# A loop phenylalanine and the helices around it: a minibinder against an archaeal acetate–CoA ligase

A phenylalanine sits on a loop of the target, beside a run of β-strands and a few charged side chains. Any binder placed here has to decide what to lay against that ring. The target is the ADP-forming acetate–CoA ligase II subunit beta from Archaea, part of an enzyme that makes ATP while converting acetyl-CoA to acetate.

Target: MLPEYELLSYEDSRQLAAKYGLPLVKGRRFRTLDEAKKIIHEFKPPFVLKVIGPGVMHKTEKRLIALNLESLDEISVAMDKLMRNAKGMNVDGFLMQEQKAGVELIIGGKRDTAFGAVVLFGSGGIMAELYGDVAMRVAPLSRKDALDMISETKARAFFTERGFRGRRADEEHVIKLLMETSRLMLNEQRVMELDFNPVIADSREAVIVDARILV

Starting minibinder: MEKIRKNPQFQKLYESFMRSPKEEERLKKLKIGGKEYSEEELMERVAEILMDWFERHGLEKFLFR

Here is the predicted structure of the unmutated complex.
């Protein structure tokens, strides 16, 4: 008998994360260009556009994401392209997001039969492809647990005074996200897995760009 | 699974994960189903968690090298 897990919708994921102070990057759903026109002024370019629908997972469907959009005209072109790429899929519409730049990280959560709730952390983007480093701890995470997780990965280089490859972030924001992810996993027993990928961090904040939560 | 357990990156992660005093105490108190887990069973659970992590992110190459 396979467990029947359900992927939370964008709205449900956002609401659950917000309950724990886990900020998703600003985003609004829309279906039509006219709707995009009404909301575009709430966002600062560049824009990100994503297809939204049951079972759509952007980490495996990069052709369903458009980046570096600067105008409503570019959004219109991207909508057409994304709908062509989504042919045959169950689509609910689009998500508009502000495009964030910064240190790319991945935070995960998994409920294990032996360990209970486990939190995972690793580098994202190019660093993940180069090193594949990851650290994990059983929830609840202390501040020391979070610090140790970060120090065990190559991502630690981004939190030094010098940074790495021209990027720097304040570790405190990531520590907060790790500890709040831990609290979410403990308090929300129905959550079997979660994945925040990427988390984008800089000196001012750490925000979740894409959240996948299975219940 | 056997190749994953022999991977130096896995061994380092497993040792760091299991050497946590909090984890040792937690596992002792949180026996699921009333069973104690053998070290082989615990390594298998860690390997499963890592396999899922790498597969979900398209990073499987780090498990099978």
């Amino acid at each position: 008998m396979l467990p029947e897990y359900e992927l939370l919708s964008y709205e449900d994921s956002r609401q659950l994360a917000a309950k724990y102070g886990l900020p998703l990057v600003k985003g609004r759903r829309f279906r039509t260009l006219d709707e995009a026109k009404k909301i575009i002024h709430e966002f600062k370019p560049p824009f990100v556009l994503k297809v939204i629908g049951p079972g759509v997972m952007h980490k495996t469907e990069k052709r369903l994401i458009a980046l570096n959009l600067e105008s409503l005209d570019e959004i219109s072109v991207a909508m057409d392209k994304l709908m062509r790429n989504a042919k045959g899929m169950n689509v609910d519409g689009f998500l508009m997001q502000e495009q964030k730049a910064g240190v790319e990280l991945i935070i995960g959560g998994k409920r294990d039969t032996a360990f209970g709730a486990v939190v995972l952390f690793g580098s994202g983007g190019i660093m993940a492809e180069l090193y594949g480093d990851v650290a994990m701890r059983v929830a609840p995470l202390s501040r020391k647990d979070a610090l140790d997780m970060i120090s065990e990965t190559k991502a630690r280089a981004f939190f030094t005074e010098r940074g790495f490859r021209g990027r720097r972030a304040d570790e405190e924001h990531v520590i907060k996200l790790l500890m709040e992810t831990s609290r979410l996993m403990l308090n929300e027993q129905r959550v079997m897995e979660l994945d925040f990928n990427p988390v984008i961090a800089d000196s001012r904040e750490a925000v979740i760009v894409d959240a996948r939560i299975l219940v | 699974m056997e190749k994953i357990r022999k991977n130096p990156q896995f061994q380092k992660l497993y040792e760091s994960f299991m050497r946590s005093p909090k984890e040792e105490e937690r596992l002792k108190k949180l026996k699921i189903g009333g069973k104690e887990y053998s070290e082989e069973e615990l390594m298998e659970r860690v390997a499963e968690i890592l396999m899922d992590w790498f597969e979900r992110h398209g990073l499987e190459k780090f498990l099978f090298r």

The structures and the binding changes alike are computed, read from a prediction model's view of each modelled interface, and nothing here is measured.

## The starting complex

The phenylalanine is the target's F115. Around it lie the acid D112, the small A114, and strand residues such as V134, M136 and V138. The binder covers this surface with helices. F17 comes from helix 2, E23 and R26 from helix 3, and V46, W53 and F54 from helix 4, while F62 on helix 5 reaches the target's E129 to G132. R45, also on helix 4, forms a salt bridge with D112.

Each variant below carries two replacements and is compared with the incumbent, the best design so far. At first that is the starting design.

## Helices 3 and 4 along the strands

The first variant pairs R to V at position 26 with H to Q at position 57. Under these replacements, binding to the target is predicted to be far worse. In the incumbent, R26 packs on the target's V138 and hydrogen-bonds to the backbone of A139; V26 has no steady contact. H57 packs on I106, D195 and N197 and hydrogen-bonds to D195, while Q57 hydrogen-bonds to both D195 and N197. Valine's side chain cannot hydrogen-bond, which may contribute, but the whole pose shifts and the pair is not separated. The incumbent stays.

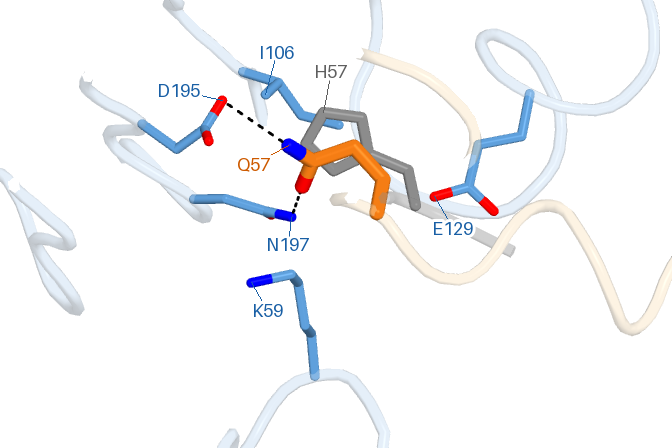
H to Q at position 57 near the target's I106, D195 and N197, with the old side chain gray, the new one orange and the target's residues blue. In every panel, a dashed line is a polar contact in that particular model; the description keeps to bonds found in a majority of the models.

Next come E to W at position 23 and W to E at position 53. Curator note: with both in place, the binder is predicted to bind the target worse. E23 had packed on the target's F115 and V138, and W53 on I106, L120, F121 and V134. Neither new side chain makes steady contact, and the pose shifts. An acid is probably a poor match for the largely apolar strand surface under position 53, though the change at 23 may also matter. The incumbent stays.

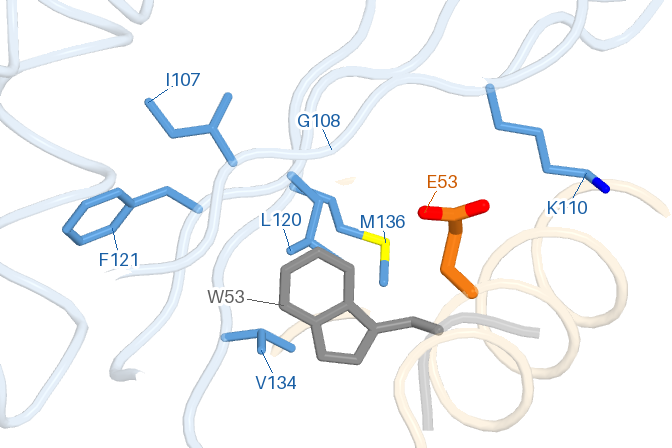
W to E at position 53, beside the target's L120, F121 and V134.

Position 53 returns as W to V, together with I to L at position 32. For this variant, predicted affinity relative to the incumbent stays about level. Position 32 has no steady target contact before or after. V53 keeps only L120 of the tryptophan's four partners. Valine is smaller but still apolar, which may be why the loss is tolerated; the contacts alone would suggest a larger cost. Nothing is carried forward.

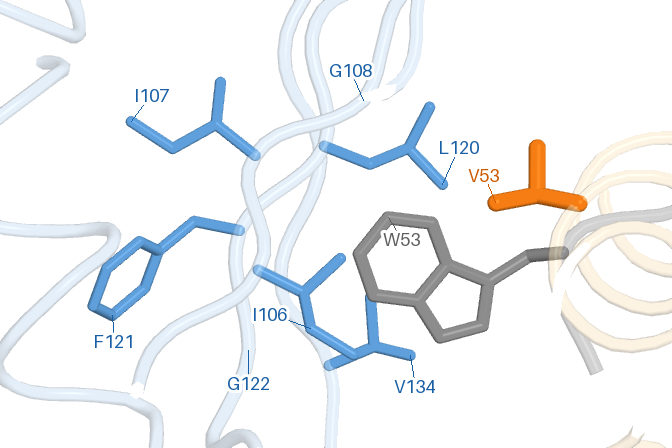
W to V at position 53, beside the target's I106, L120, F121 and V134.

The following variant has L to V at position 50 and F to L at position 54. Predicted affinity for the target after the pair: about unchanged. Position 50 only grazes the target's V134 and M136, with either side chain. F54 packs on G132 and V134, whereas L54 just skims G132. Both replacements stay apolar, which plausibly keeps them compatible with this surface. The incumbent is kept.

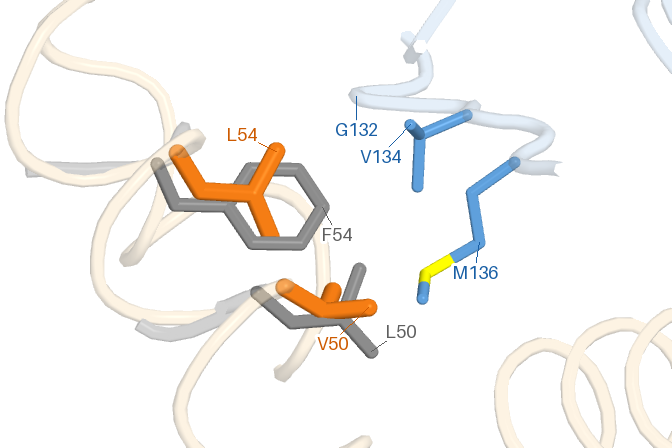
L to V at position 50 and F to L at position 54, with the target's G132, V134 and M136.

## The D112 loop and the last helix

Now R becomes Y at position 45, and F becomes M at position 62. Under these replacements, binding is predicted to be far worse. R45 had paired with the target's D112 and packed on D112, A114 and F115; F62 had packed on E129, L130, Y131 and G132. The model does not settle on a trustworthy placement for this variant, so its new contacts cannot be read. Tyrosine lacks arginine's positive charge, a likely handicap beside D112, but the change at 62 could share the blame. The incumbent stays.

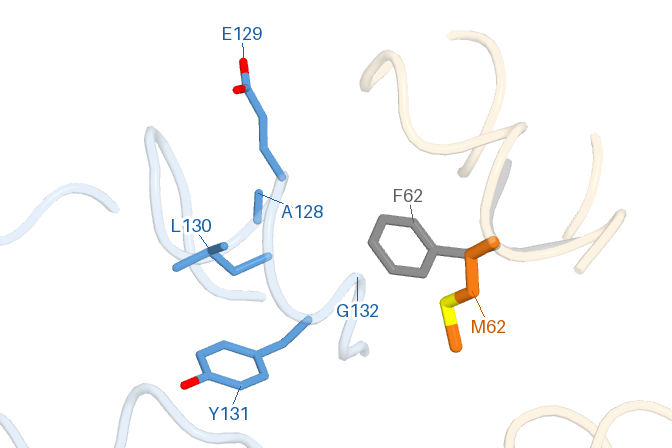
F to M at position 62, with the variant laid onto the earlier design's pose, near the target's E129, L130, Y131 and G132.

Another variant combines Y to F at position 37 with R to D at position 45. Curator note: with these in place, the binder is predicted to bind far worse. D45 still packs on the target's D112 and F115, but now sets one negative charge near another. Y37 had packed on A114, and F37 has no steady contact. Repulsion between the two acids is a reasonable suspect, although the pose shifts and position 37 changes too. The incumbent stays.

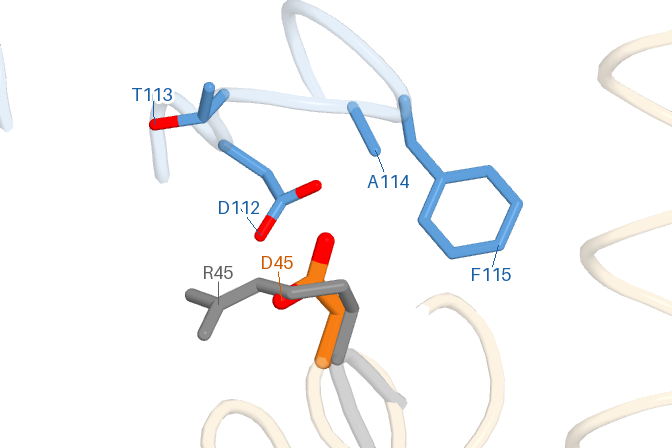
R to D at position 45, facing the target's D112, A114 and F115.

Then L to M at position 13 joins F to L at position 62. For this variant, predicted affinity is about level with the incumbent's. M13 keeps the target's V134 but loses M136. L62 keeps E129 but loses L130, Y131 and G132, and neighboring K61 drops its hydrogen bond to the backbone of E129. Since both new side chains remain apolar, the surface may accept them despite the thinner contacts. Neither is carried forward.

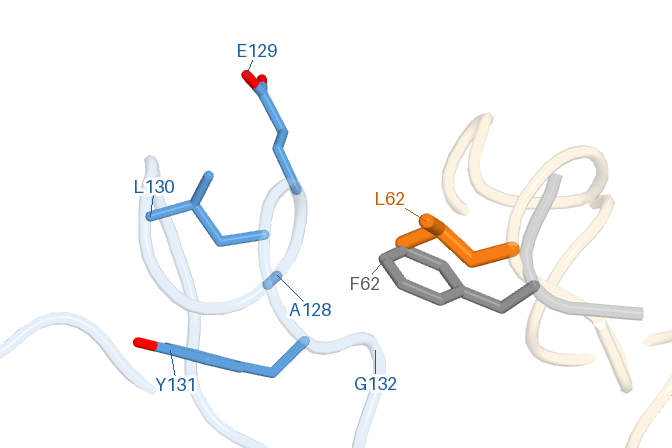
F to L at position 62, near the target's E129, L130, Y131 and G132.

## Helix 4's inner face and the start of helix 2

Here V becomes L at position 46 and L becomes A at position 50. Predicted affinity for the target after the pair: improved. L46 packs on the target's F115 and M136, just as V46 did, while A50 only grazes M136. Elsewhere, K22 gains a hydrogen bond to the backbone of V138. Leucine's extra bulk may suit the apolar ground near F115, but the contacts do not show which replacement helps. Both are carried forward, and this variant becomes the incumbent.

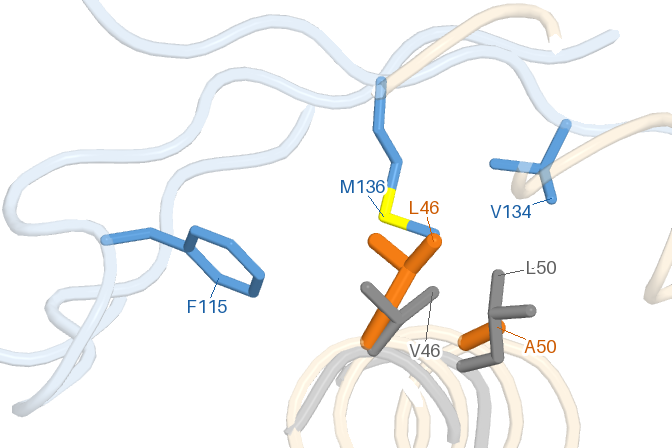
V to L at position 46 and L to A at position 50, with the target's F115, V134 and M136.

On that background, Q becomes Y at position 9 and E becomes L at position 23. Under these replacements, binding is predicted to be better again. Q9 only brushed the target's Y131; Y9 hydrogen-bonds to the backbone of V134. E23 packed on V138, whereas L23 packs on F115, an apolar-to-aromatic match that plausibly suits the site better than an acid. S16 also gains hydrogen bonds to R137 and E152. The gain belongs to the pair. The new incumbent carries Y9, L23, L46 and A50.

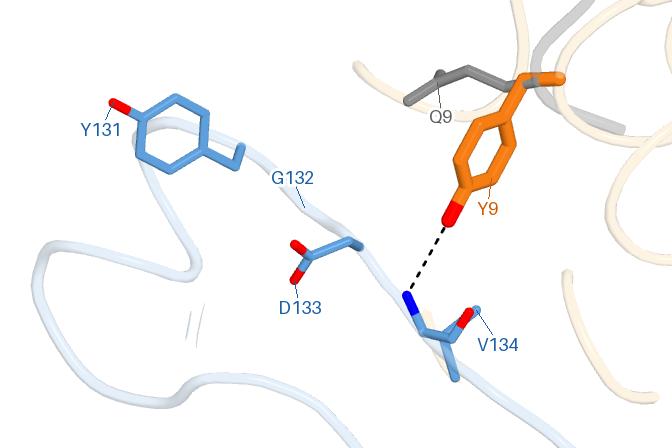
Q to Y at position 9, near the target's Y131, G132, D133 and V134.

## Position 45 and its neighbors

R45 in this incumbent forms a salt bridge with the target's D112, hydrogen-bonds to T113, and packs on A114 and F115. One variant replaces R with Y at position 45 and L with F at position 59. Curator note: with both in place, the binder is predicted to bind far worse. Y45 merely grazes A114. F59 gives up E129, keeps A128 and adds L120 and V134. Losing the positive charge beside D112 is a likely contributor, but the binder also adopts a different pose. The incumbent stays.

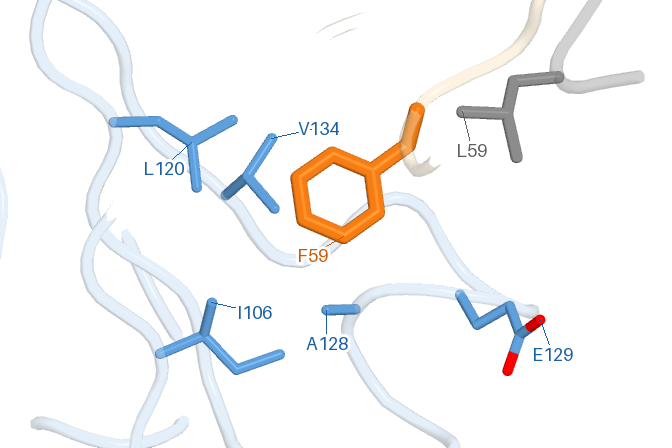
L to F at position 59, with the old binder laid onto the new pose, near the target's L120, A128, E129 and V134.

Another has R to F at position 45 and I to M at position 49. For this variant, predicted affinity falls far below the incumbent's. F45 makes no steady contact. I49 had packed on the target's K110, D112 and F115, and M49 packs on A114 instead. Phenylalanine, like tyrosine, offers D112 no positive charge, yet the pose differs again and the effects cannot be split. The incumbent stays.

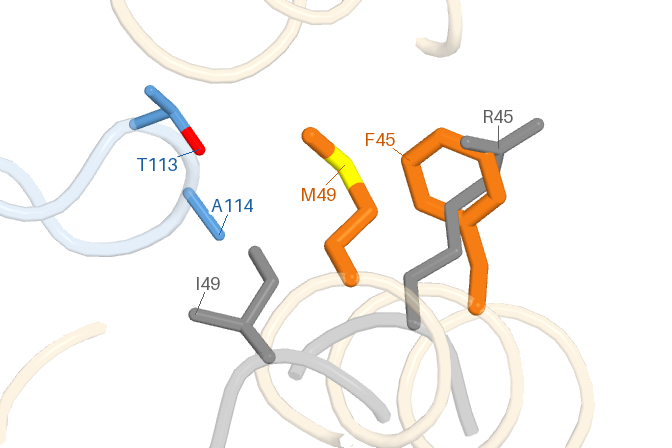
R to F at position 45 and I to M at position 49, with the old binder laid onto the new pose, near the target's T113 and A114.

A third pairs R to K at position 45 with K to L at position 61. Predicted affinity for the target after the pair: greatly reduced. K45 keeps the hydrogen bond to T113 and the packing on A114 and F115, but not the salt bridge to D112. L61 loses K61's hydrogen bond to the backbone of E129. Lysine is also positive, so charge alone does not explain the size of the drop; the missing salt bridge is the clearest clue. The incumbent stays.

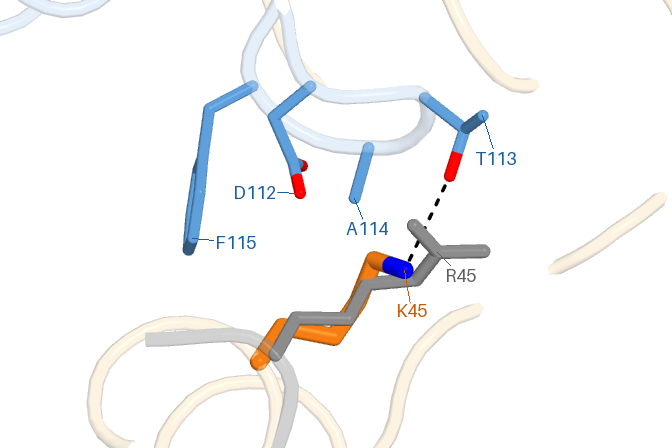
R to K at position 45, near the target's D112, T113, A114 and F115.

## Around F115 and out to the edges

Next, F becomes H at position 17 and L becomes W at position 46. Under these replacements, binding is predicted to be worse. F17 had packed on the target's F115, V118, M136, R137 and V138. H17 keeps only R137, now with a hydrogen bond, while W46 spreads over those same five residues. Histidine is more polar than phenylalanine and probably suits this patch less well, but the larger tryptophan may also disturb the fit. The incumbent stays.

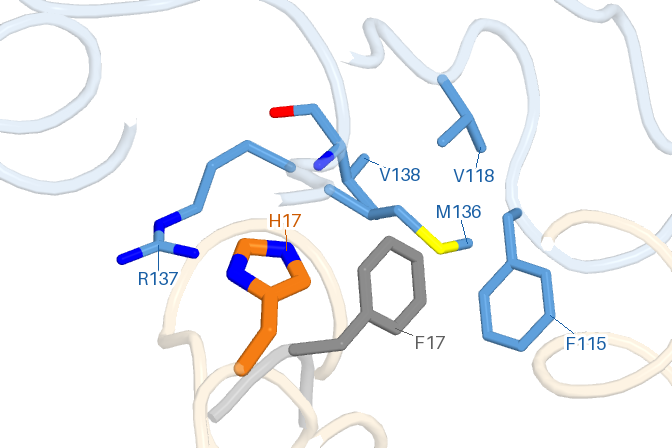
F to H at position 17, near the target's F115, V118, M136, R137 and V138.

At the edge, Y becomes L at position 9 and R becomes E at position 65. Curator note: with both in place, the binder is predicted to bind about the same. L9 loses the hydrogen bond to the backbone of the target's V134 and only skims G132 and D133. E65 loses R65's hydrogen bonds to the backbone of Y131 and G132. These polar contacts may matter little here, or opposing effects may cancel. The incumbent keeps Y9 and R65.

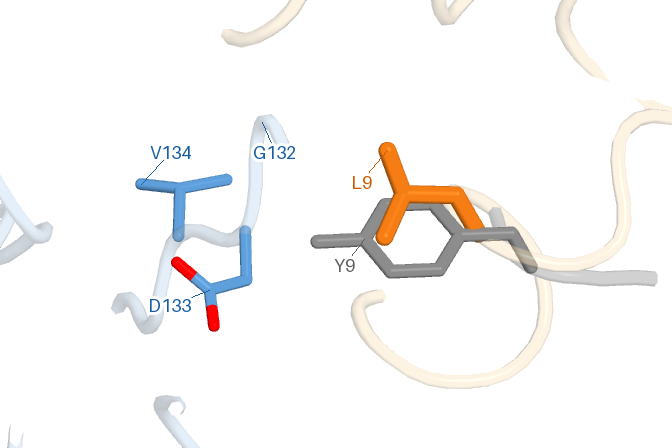
Y to L at position 9, near the target's G132, D133 and V134.

The next pair is S to Y at position 16 and F to R at position 54. For this variant, predicted affinity falls relative to the incumbent. Y16 packs on the target's E152 but loses the serine's hydrogen bonds to R137 and E152. R54 just grazes G132 and gives up V134. A charged arginine is likely a poorer partner for V134 than an apolar side chain, though position 16 changes as well. The incumbent stays.

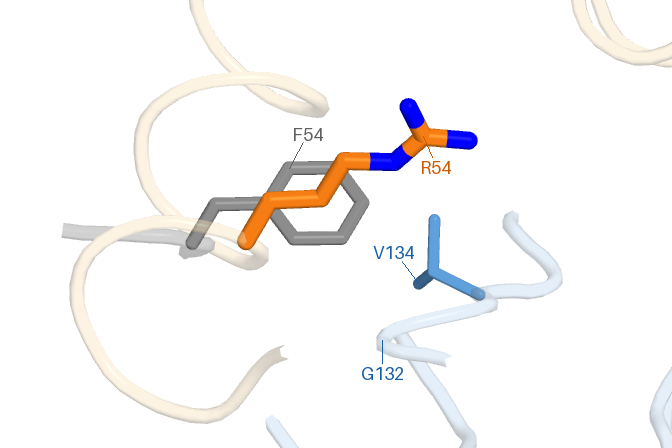
F to R at position 54, near the target's G132 and V134.

Y to N at position 37 then appears with L to M at position 46. Predicted affinity for the target after the pair: greatly reduced. N37 loses the target's A114, and M46 holds F115 but not M136. S16 also loses its hydrogen bonds to R137 and E152. Asparagine is smaller and more polar than tyrosine, which may leave A114 poorly covered, but the pair does not show which change costs more. The incumbent stays.

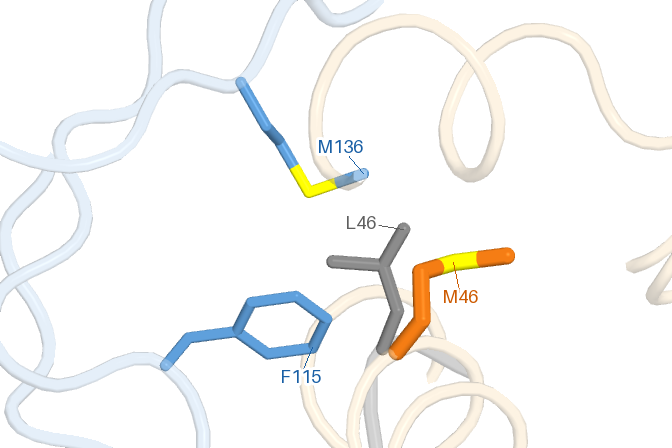
L to M at position 46, near the target's F115 and M136.

In helix 3, L becomes Q at position 23 and R becomes K at position 26. Under these replacements, binding is predicted to be worse. Q23 leaves the target's F115 for R137 and V138. R26 had hydrogen-bonded to the backbone of T113 and A114 and packed on A114, F115 and G116; K26 turns to V138, P140 and a salt bridge with D145. Polar glutamine may suit F115 less than leucine does, but with so many contacts gained, the drop is not fully explained. The incumbent stays.

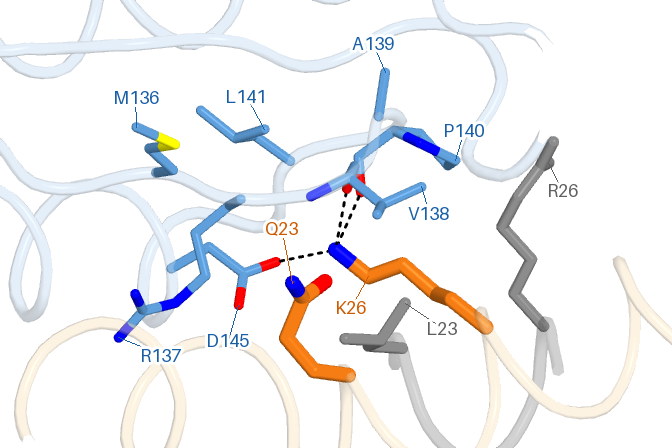
L to Q at position 23 and R to K at position 26, with the old binder laid onto the new pose, near the target's R137, V138, P140 and D145.

Finally for this region, Y becomes D at position 37 and F becomes W at position 62. Curator note: with both in place, the binder is predicted to bind far worse. D37 has no steady contact where Y37 packed on the target's A114. W62 keeps G132 but loses E129, L130 and Y131, and the pose shifts. Aspartate swaps an aromatic ring for a small charged group, a plausible problem against A114, though W62 may contribute. The incumbent stays.

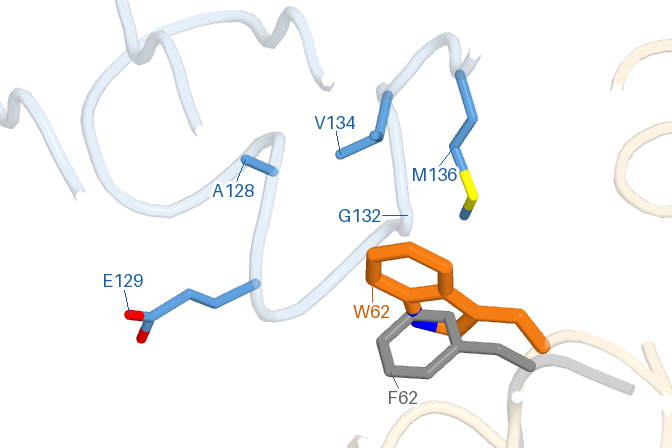
F to W at position 62, with the old binder laid onto the new pose, near the target's A128, E129, G132 and V134.

The overall best is therefore the incumbent with Q to Y at position 9, E to L at position 23, V to L at position 46 and L to A at position 50. It is predicted to bind far better than the starting design.

Best design: MEKIRKNPYFQKLYESFMRSPKLEERLKKLKIGGKEYSEEELMERLAEIAMDWFERHGLEKFLFR

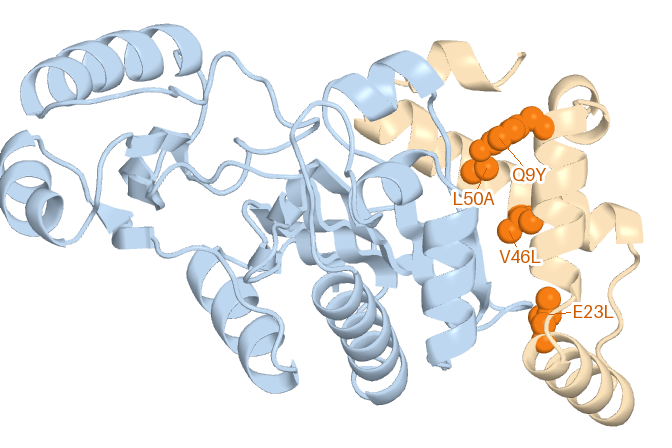
The whole complex, with the target pale blue, the binder pale orange and the side chains that differ from the start shown as orange spheres.

## What this target wants from a binder

The predictions favor an arginine at position 45, facing the target's D112. Tyrosine, phenylalanine, aspartate and even lysine there all belong to far weaker variants, though each came with a second change. Avoid an acid here above all, since it adds like charge.

Around F115, they favor apolar side chains: phenylalanine at 17, and leucine at 23 and 46. Bulk is no guarantee, as tryptophan at 23 or 46 appears only in weaker pairs. Alanine at 50 belongs to an improved pair, so a small residue is acceptable there.

Along the strands, positions 53 and 54 call for apolar groups. Valine at 53 and leucine at 54 are tolerated, while glutamate and arginine, respectively, appear in weaker variants.

Keeping tyrosine at 37, over A114, and arginine at 26 is the safer choice, since every change there sits in a losing pair, but none is isolated. Position 62 accepts leucine; methionine and tryptophan remain unresolved because their partners changed sensitive positions. The edge is more forgiving: leucine at 9 and glutamate at 65 together cost little.